# A nanobody against a plant small ubiquitin-related modifier

The target was the small ubiquitin-related modifier from Viridiplantae.

Target sequence: MTNLPSAATTPVVEKKPAVHESSHVNLKVKSQDGTETPFKIKWTSPLEVLMREYCTQMSLELNSIVFLLDGRPIRAHQTPDQLEMEDGDLIDAMLHQTGGAII

Starting nanobody, numbered sequentially along the chain: EVQLVESGGGLVQAGDSLRLSCTASGRTSSIKVVAWFRQAPGKEREFVSVIRLPLGITDYADSVRGRFSISADSAKNTVYLQMNSLKPEDTAVYYCAVSLYIVVDEDIGEDDMDHWGQGTQVTVSS

Modelled complex:
């Protein structure tokens, strides 16, 4: 009489783990005027912490900025590890278009 | 490149105060974070205090909170560590270090720093 089935029912499909020499990745955020601001963030930290710090440094409201990696919006919960970022990667900071020109 | 020179160390008695200075030269406009670390004989180097520039946001190790105060004078490219109510346990070589990156995470470690000073000795006798 067996009490429980084995825990080997389905294999876990994992992404190949990233091997990082450092606990932090060096990133840059480029503003619309072309200024690049350098940041260090843990591979496992949500990018929200970087987004908030950028806005603090620039005296901007967080919801006024869209952050793009390779033209695609970054979501607050995503981490550098999940996005497979690398040292020197560039994030574009774009003003959220509000109240702009209307047709 | 950035160069850092610490000064203000010395021999004092328990309960005394000292002010350490860290003066930066070279490409100082790139400095984003200034931190103090210390290393007592036979121990690992440990975080003491940090100031994040330009806004001047500060933080401290629990062992020094309320006794030490970090401040910056950007006109002199100098960061100060005011050390009050010194204890024998504060005896260490004190190092100034900087990062050219905005370090986003709350924890400040040695690996976050890009340039280091040579250190200044602080000795607190009982």
């Amino acid at each position: 009489m067996t009490n429980l089935p084995s825990a080997a029912t389905t294999p876990v499909v994992e992404k190949k783990p990233a091997v990082h020499e450092s606990s932090h990745v060096n990133l840059k955020v480029k503003s619309q005027d072309g200024t690049e601001t350098p940041f260090k963030i843990k591979w496992t930290s949500p990018l929200e912490v970087l987004m908030r710090e950028y806005c603090t440094q620039m005296s901007l409201e967080l919801n006024s900025i869209v952050f793009l990696l390779d033209g695609r919006p970054i979501r607050a919960h995503q981490t550098p590890d999940q996005l497979e970022m690398e040292d020197g990667d560039l994030i574009d900071a774009m003003l959220h278009q509000t109240g702009g020109a209307i047709i | 490149e950035v160069q850092l020179v610490e000064s203000g160390g010395g021999l004092v008695q328990a309960g005394d105060s000292l002010r350490l200075s860290c003066t930066a030269s070279g490409r100082t406009s790139s400095i984003k974070v200034v931190a103090w670390f210390r290393q007592a004989p036979g121990k690992e180097r440990e975080f003491v205090s940090v100031i994040r520039l330009p806004l001047g946001i500060t933080d401290y190790a629990d062992s020094v909170r309320g006794r030490f105060s970090i401040s910056a004078d950007s006109a002199k490219n100098t960061v100060y560590l005011q050390m009050n109510s010194l204890k024998p346990e504060d005896t260490a070589v004190y190092y100034c270090a900087v990062s050219l990156y905005i370090v986003v995470d709350e924890d400040i470690g040695e690996d976050d720093m890009d340039h280091w000073g040579q250190g200044t000795q602080v000795t607190v006798s009982s």

All structures and effects on binding below are a model's predictions, presumably reasonable but not measured.

## 1. Position 32

In a word, the prediction for K to Y at position 32 was: better. This CDR1 residue rested against the target's P38 both before and after. An aromatic ring offers proline a broader surface than lysine does, which may explain the gain, although the binder's D107 lost a salt bridge to target K42. The variant became the current lead.

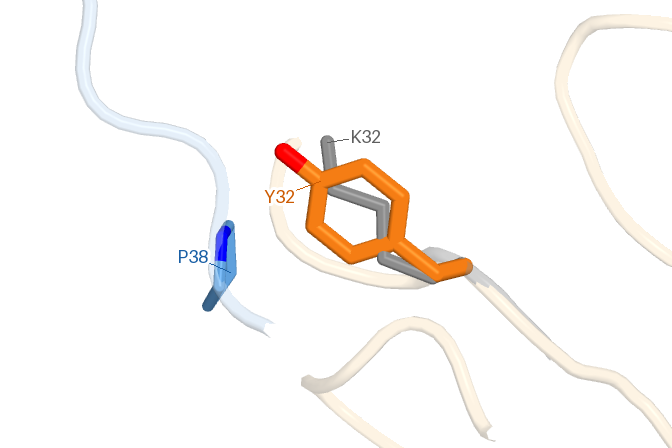
K to Y at position 32 beside target P38, with the old side chain gray, the new one orange and target residues blue. Only one of the repeated predictions is pictured each time, with dashes for its possible hydrogen bonds; the text counts only contacts that most of the models share.

## 2. Position 102

With I to F at position 102, the complex was predicted to be less stable. This CDR3 residue kept its backbone hydrogen bonds to target P38 and K40 and still touched F39 and Q57, but lost T37 and E53. Branched isoleucine probably fitted between the target's strand and helix better than a flat ring. The substitution was dropped.

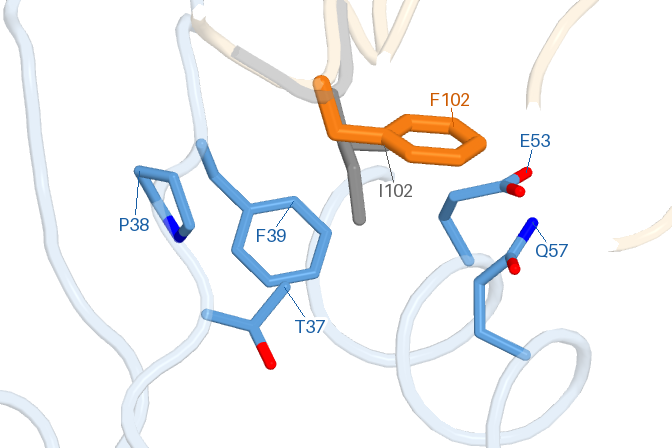
I to F at position 102, with target T37, P38, F39, E53 and Q57.

## 3. Positions 101 and 114

Y to D at position 101 and D to W at position 114 yielded a binder predicted to grip far less firmly than the current lead. In the lead's CDR3, Y101 lay across target N26, P38, F39 and K40, while D114 formed a salt bridge with K40. The variant could not be placed reliably on the target and was discarded. Losing either the broad ring or the charge pair could have been responsible.

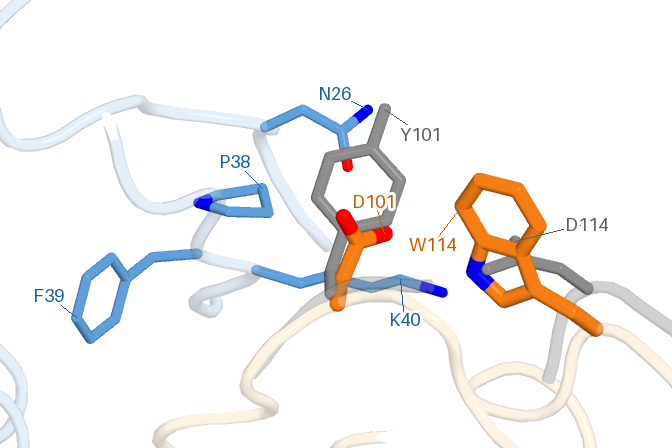
Y to D at position 101 and D to W at position 114, with target N26, P38, F39 and K40.

## 4. Positions 104 and 114

The binder was changed by V to Y at position 104 and D to W at position 114. What followed for predicted binding was severe impairment. V104 of CDR3 had nestled among target F39, I41, V49, L50 and E53, where tyrosine may have been too large. No trustworthy arrangement emerged, and the lead stood. Since the salt bridge from position 114 was again removed, size alone could not be blamed.

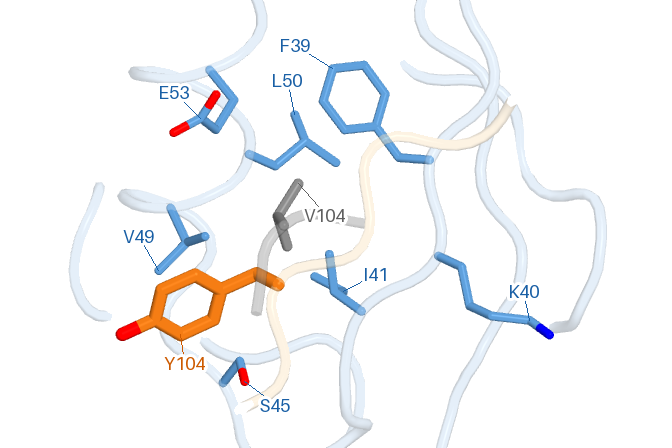
V to Y at position 104, with target F39, I41, V49, L50 and E53.

## 5. Positions 101 and 103

The predicted verdict on Y to R at position 101 with V to W at position 103 was: far worse. Arginine kept the tyrosine's neighbors and hydrogen-bonded to target N26, but brought a positive charge close to target K40. Tryptophan leaned on K40 as valine had. Repulsion was a plausible cause, though the bulkier ring may have contributed. Neither CDR3 substitution was kept.

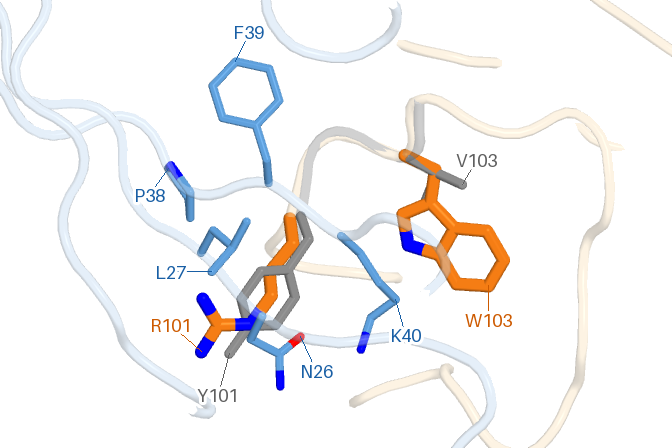
Y to R at position 101 and V to W at position 103, with target N26, P38, F39 and K40.

## 6. Positions 53 and 104

Once the binder acquired L to F at position 53 and V to A at position 104, the modelled complex was more stable. Position 53, in CDR2, only grazed target Q57 with either side chain. Alanine gave up target F39 and E53 but retained I41, V49, L50 and the backbone hydrogen bond to K40.

Elsewhere, the binder's Y32 reached target T37, P54 met Q57, and the L55 backbone hydrogen-bonded to Q57. A smaller residue at 104 may have let the loops settle differently, but the two effects could not be separated. This variant became the current lead.

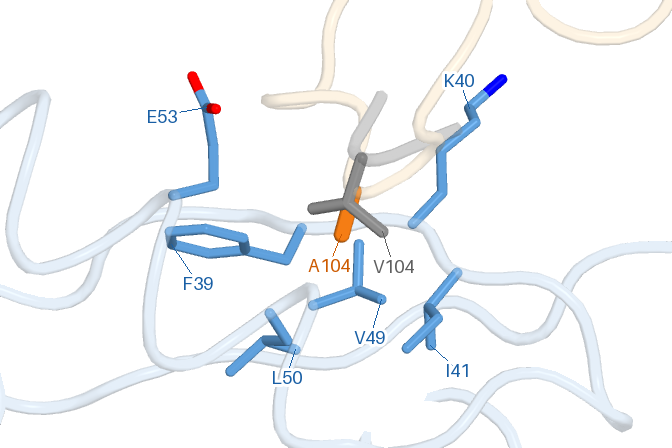
V to A at position 104, with target F39, K40, I41, V49, L50 and E53.

## 7. Positions 55 and 99

L to Q at position 55 and S to T at position 99 gave a binder expected to hold the target less firmly. In CDR2, leucine had pressed against target Q57 and bonded to it through the backbone, whereas glutamine only brushed T56 and Q57. Position 99, in CDR3, remained marginal to target K40. The binder's P54 also left Q57, so a looser hold on the helix may have outweighed new polar contacts from D105 and D107. The lead was retained.

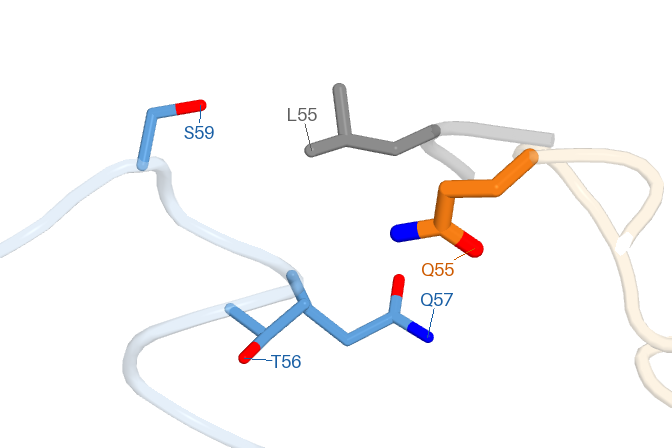
L to Q at position 55, with target T56, Q57 and S59.

## 8. Position 53

The binder underwent F to Q at position 53, and the predicted consequence was impaired binding. Both side chains only skimmed target Q57, so the contacts did not explain the result. Phenylalanine, which stayed, might have supported the shape of CDR2.

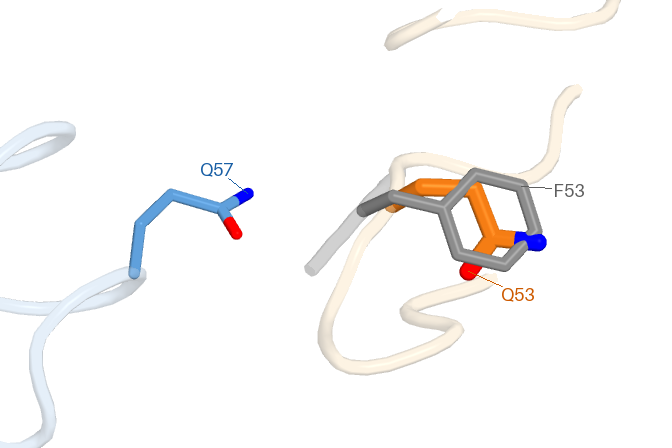
F to Q at position 53, with target Q57.

## 9. Positions 103 and 104

For V to I at position 103 with A to P at position 104, the one-word forecast was: worse. Isoleucine drew back from target K40. Proline touched target F39, V49, L50 and E53, but lost I41 and the backbone hydrogen bond to K40. Having no amide hydrogen to donate, it probably disrupted the pairing of CDR3 with the target strand. The binder's L55 also lost Q57, and the pair was set aside.

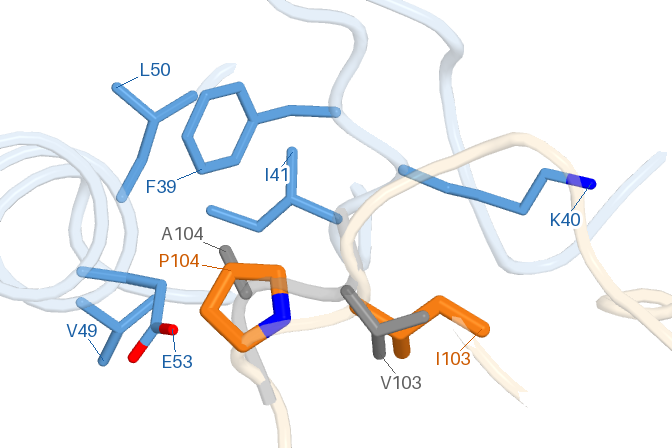
A to P at position 104 and V to I at position 103, with target F39, K40, I41, V49, L50 and E53.

## 10. Positions 55 and 105

Given L to R at position 55 and D to A at position 105, the complex was expected to be more stable. Arginine preserved leucine's contacts with target Q57 and added a hydrogen bond to the backbone of T56, a suitable role for a long donor near the end of a helix. In CDR3, alanine surrendered the aspartate's contacts with target H24 and K42 and lay only loosely near V49.

The binder's D111 took up those partners, touching H24 and forming a salt bridge with K42, while its R52 gained a backbone hydrogen bond to Q57. Either substitution may have driven the gain, and both entered the current lead.

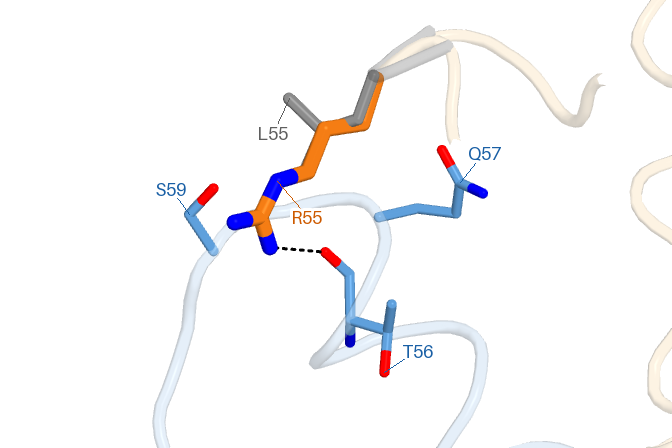
L to R at position 55, with target T56, Q57 and S59.

## 11. Positions 54 and 100

P to W at position 54 and L to F at position 100 produced a binder with a much weaker predicted grip. Proline had sat against target Q57, which tryptophan scarcely reached, and position 100 in CDR3 stayed peripheral to target P38. The binder's R52 and R55 lost their hydrogen bonds to the helix, suggesting that proline had helped hold CDR2 in shape. The variant was discarded.

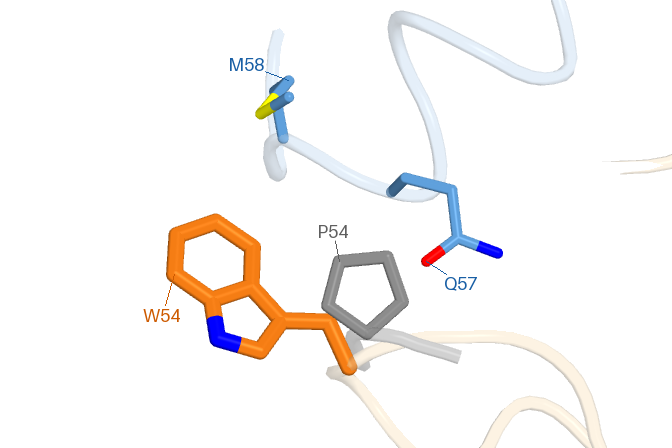
P to W at position 54, with target Q57 and M58.

## 12. Positions 99 and 105

The binder received S to Q at position 99 and A to I at position 105. Predicted binding suffered greatly. These small CDR3 residues had made only glancing contact with target K40 and V49, respectively. Larger ones may have crowded the loop, but the modelled complex was too uncertain to show this. The lead was unchanged.

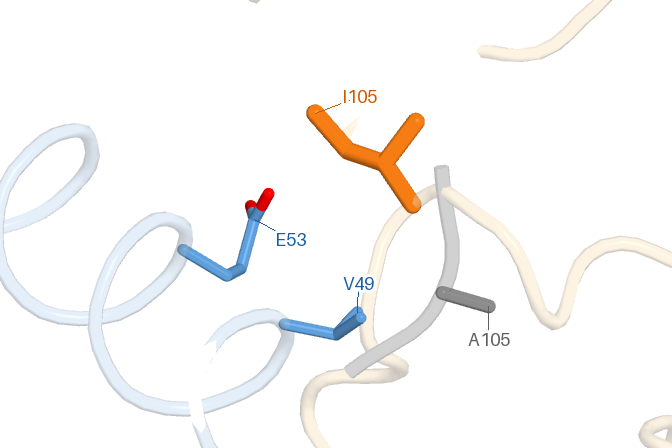
A to I at position 105, with target V49 and E53.

## 13. Position 55

Summed up in a word, R to H at position 55 was predicted to be worse. Histidine touched target Q57 and hydrogen-bonded to its backbone, but the bond to T56 disappeared, as did the Q57 contacts of the binder's R52 and P54. The shorter side chain probably could not match arginine's reach, and arginine was kept.

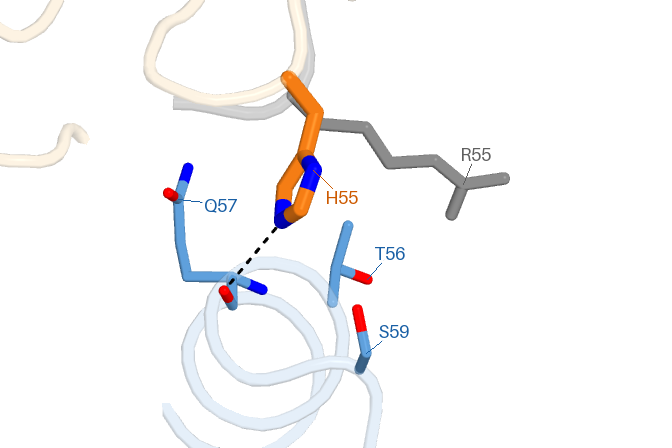
R to H at position 55, with the old binder laid onto the new pose beside target T56, Q57 and S59.

## 14. Positions 54 and 104

With P to A at position 54 and A to V at position 104, the computed complex was less stable. Alanine at 54 largely withdrew from target Q57, while valine exchanged target I41 for F39. The binder's R52 lost its bond to Q57 and its salt bridge with target E53, which paired with R55 instead. A more flexible CDR2 or a bulkier residue at 104 could have shifted the fit. Neither was carried forward.

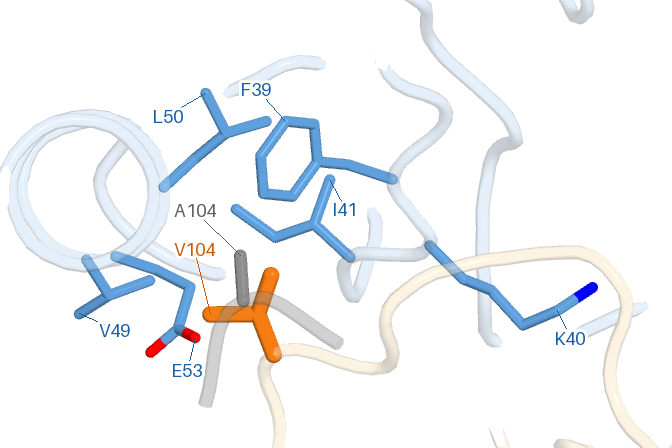
A to V at position 104, with target F39, K40, I41, V49, L50 and E53.

## 15. Positions 52 and 54

R to V at position 52 and P to K at position 54 yielded a binder predicted to grip far less firmly. In CDR2, R52 had formed a salt bridge with target E53 and a backbone hydrogen bond to Q57, against which P54 rested. Valine could not supply the charge, nor lysine the rigidity, which may be why no dependable binding geometry was found. The lead stood.

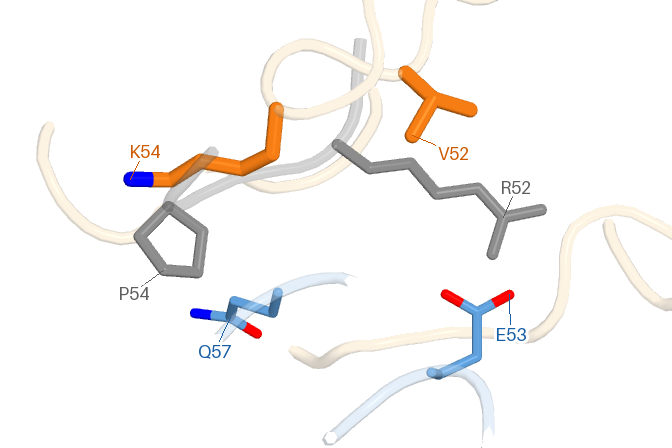
R to V at position 52 and P to K at position 54, with target E53 and Q57.

## 16. Positions 52 and 53

The binder was altered by R to W at position 52 and F to Y at position 53. The predicted result was a large impairment. Tryptophan lay against target Q57 but formed no salt bridge with E53, and tyrosine remained at the margin. The binder's P54 and R55 loosened their hold on Q57, and A104 lost its backbone bond to target K40. Removing the charge pair may have unsettled both loops. The variant was dropped.

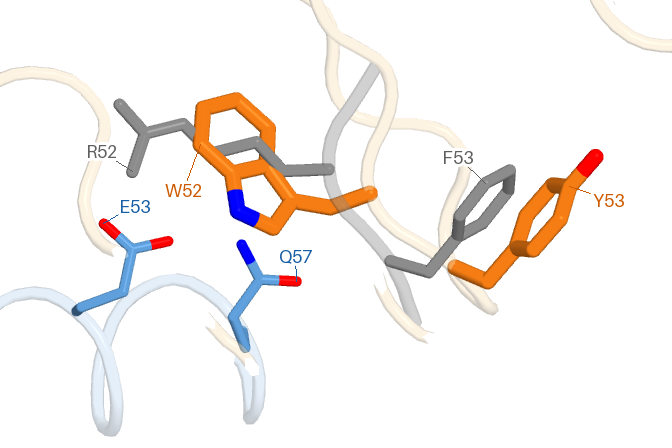
R to W at position 52 and F to Y at position 53, with target E53 and Q57.

## 17. Positions 32 and 103

In brief, Y to W at position 32 with V to T at position 103 was predicted to be far worse. Tryptophan kept the contacts with target T37 and P38, but threonine hardly met K40. The binder's A104 lost I41, L50 and its backbone bond to K40. A polar group at 103 may have suited the lysine's hydrocarbon stem poorly, although the larger ring could also have moved the binder. Neither substitution was kept.

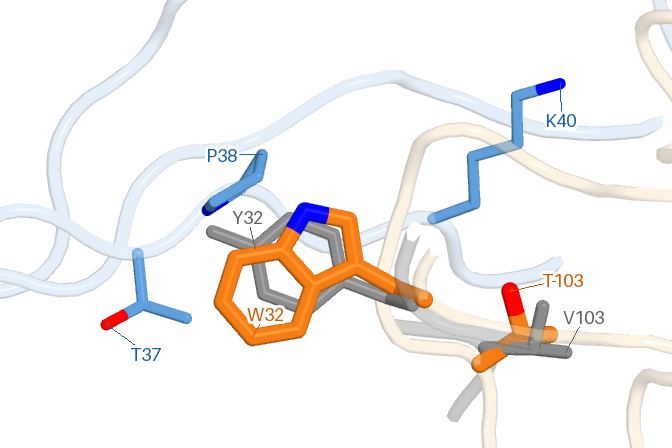
Y to W at position 32 and V to T at position 103, with target T37, P38 and K40.

## 18. Position 103

When the binder acquired V to L at position 103, the predicted complex became less stable. Leucine still leaned on target K40, but neighboring A104 lost I41 and its backbone bond to K40. Valine favors an extended backbone, and its compact, nonpolar shape probably kept this segment aligned. It was retained.

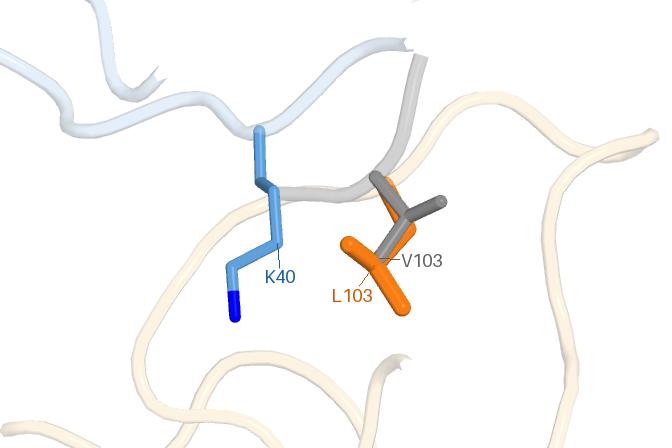
V to L at position 103, with target K40.

## What the target favored

The best design was variant 10, carrying Y32, F53, R55, A104 and A105. It was predicted to bind far better than the starting nanobody, with a confidently modelled interface.

Final sequence: EVQLVESGGGLVQAGDSLRLSCTASGRTSSIYVVAWFRQAPGKEREFVSVIRFPRGITDYADSVRGRFSISADSAKNTVYLQMNSLKPEDTAVYYCAVSLYIVAAEDIGEDDMDHWGQGTQVTVSS

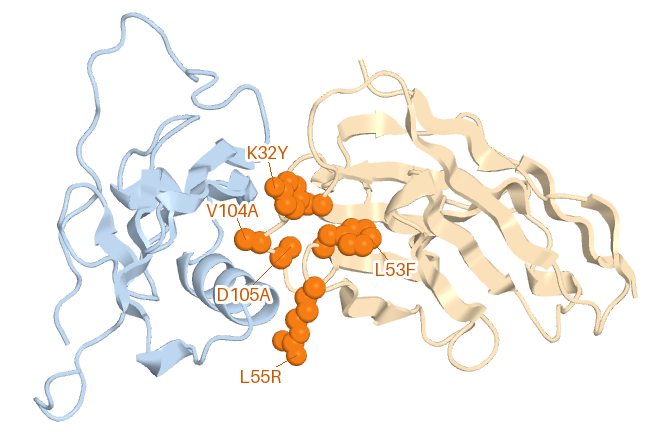
The final complex, with the target pale blue, the binder pale orange and the side chains that differ from the start as orange spheres.

The predictions favored a CDR3 paired with the target strand at P38 and K40 through the backbones of I102 and A104. Around this pairing they favored an aromatic ring at 101, branched isoleucine at 102, valine at 103 and a small residue at 104 facing target I41, V49 and L50. The binder's D111, D112 and D114 complemented target H24, K40 and K42, and tyrosine at 32 covered T37 and P38.

Along the target helix, they favored arginine at 52 for E53, rigid proline at 54 against Q57 and a long hydrogen-bond donor at 55 for the T56 backbone, with phenylalanine over glutamine at 53.

They argued against proline at 104, bulkier side chains at 102 to 105, a charge at 101 and removal of the salt bridges from 52 and 114. Many of these preferences came from paired substitutions and are less certain than those tested singly at 32, 53, 55, 102 and 103.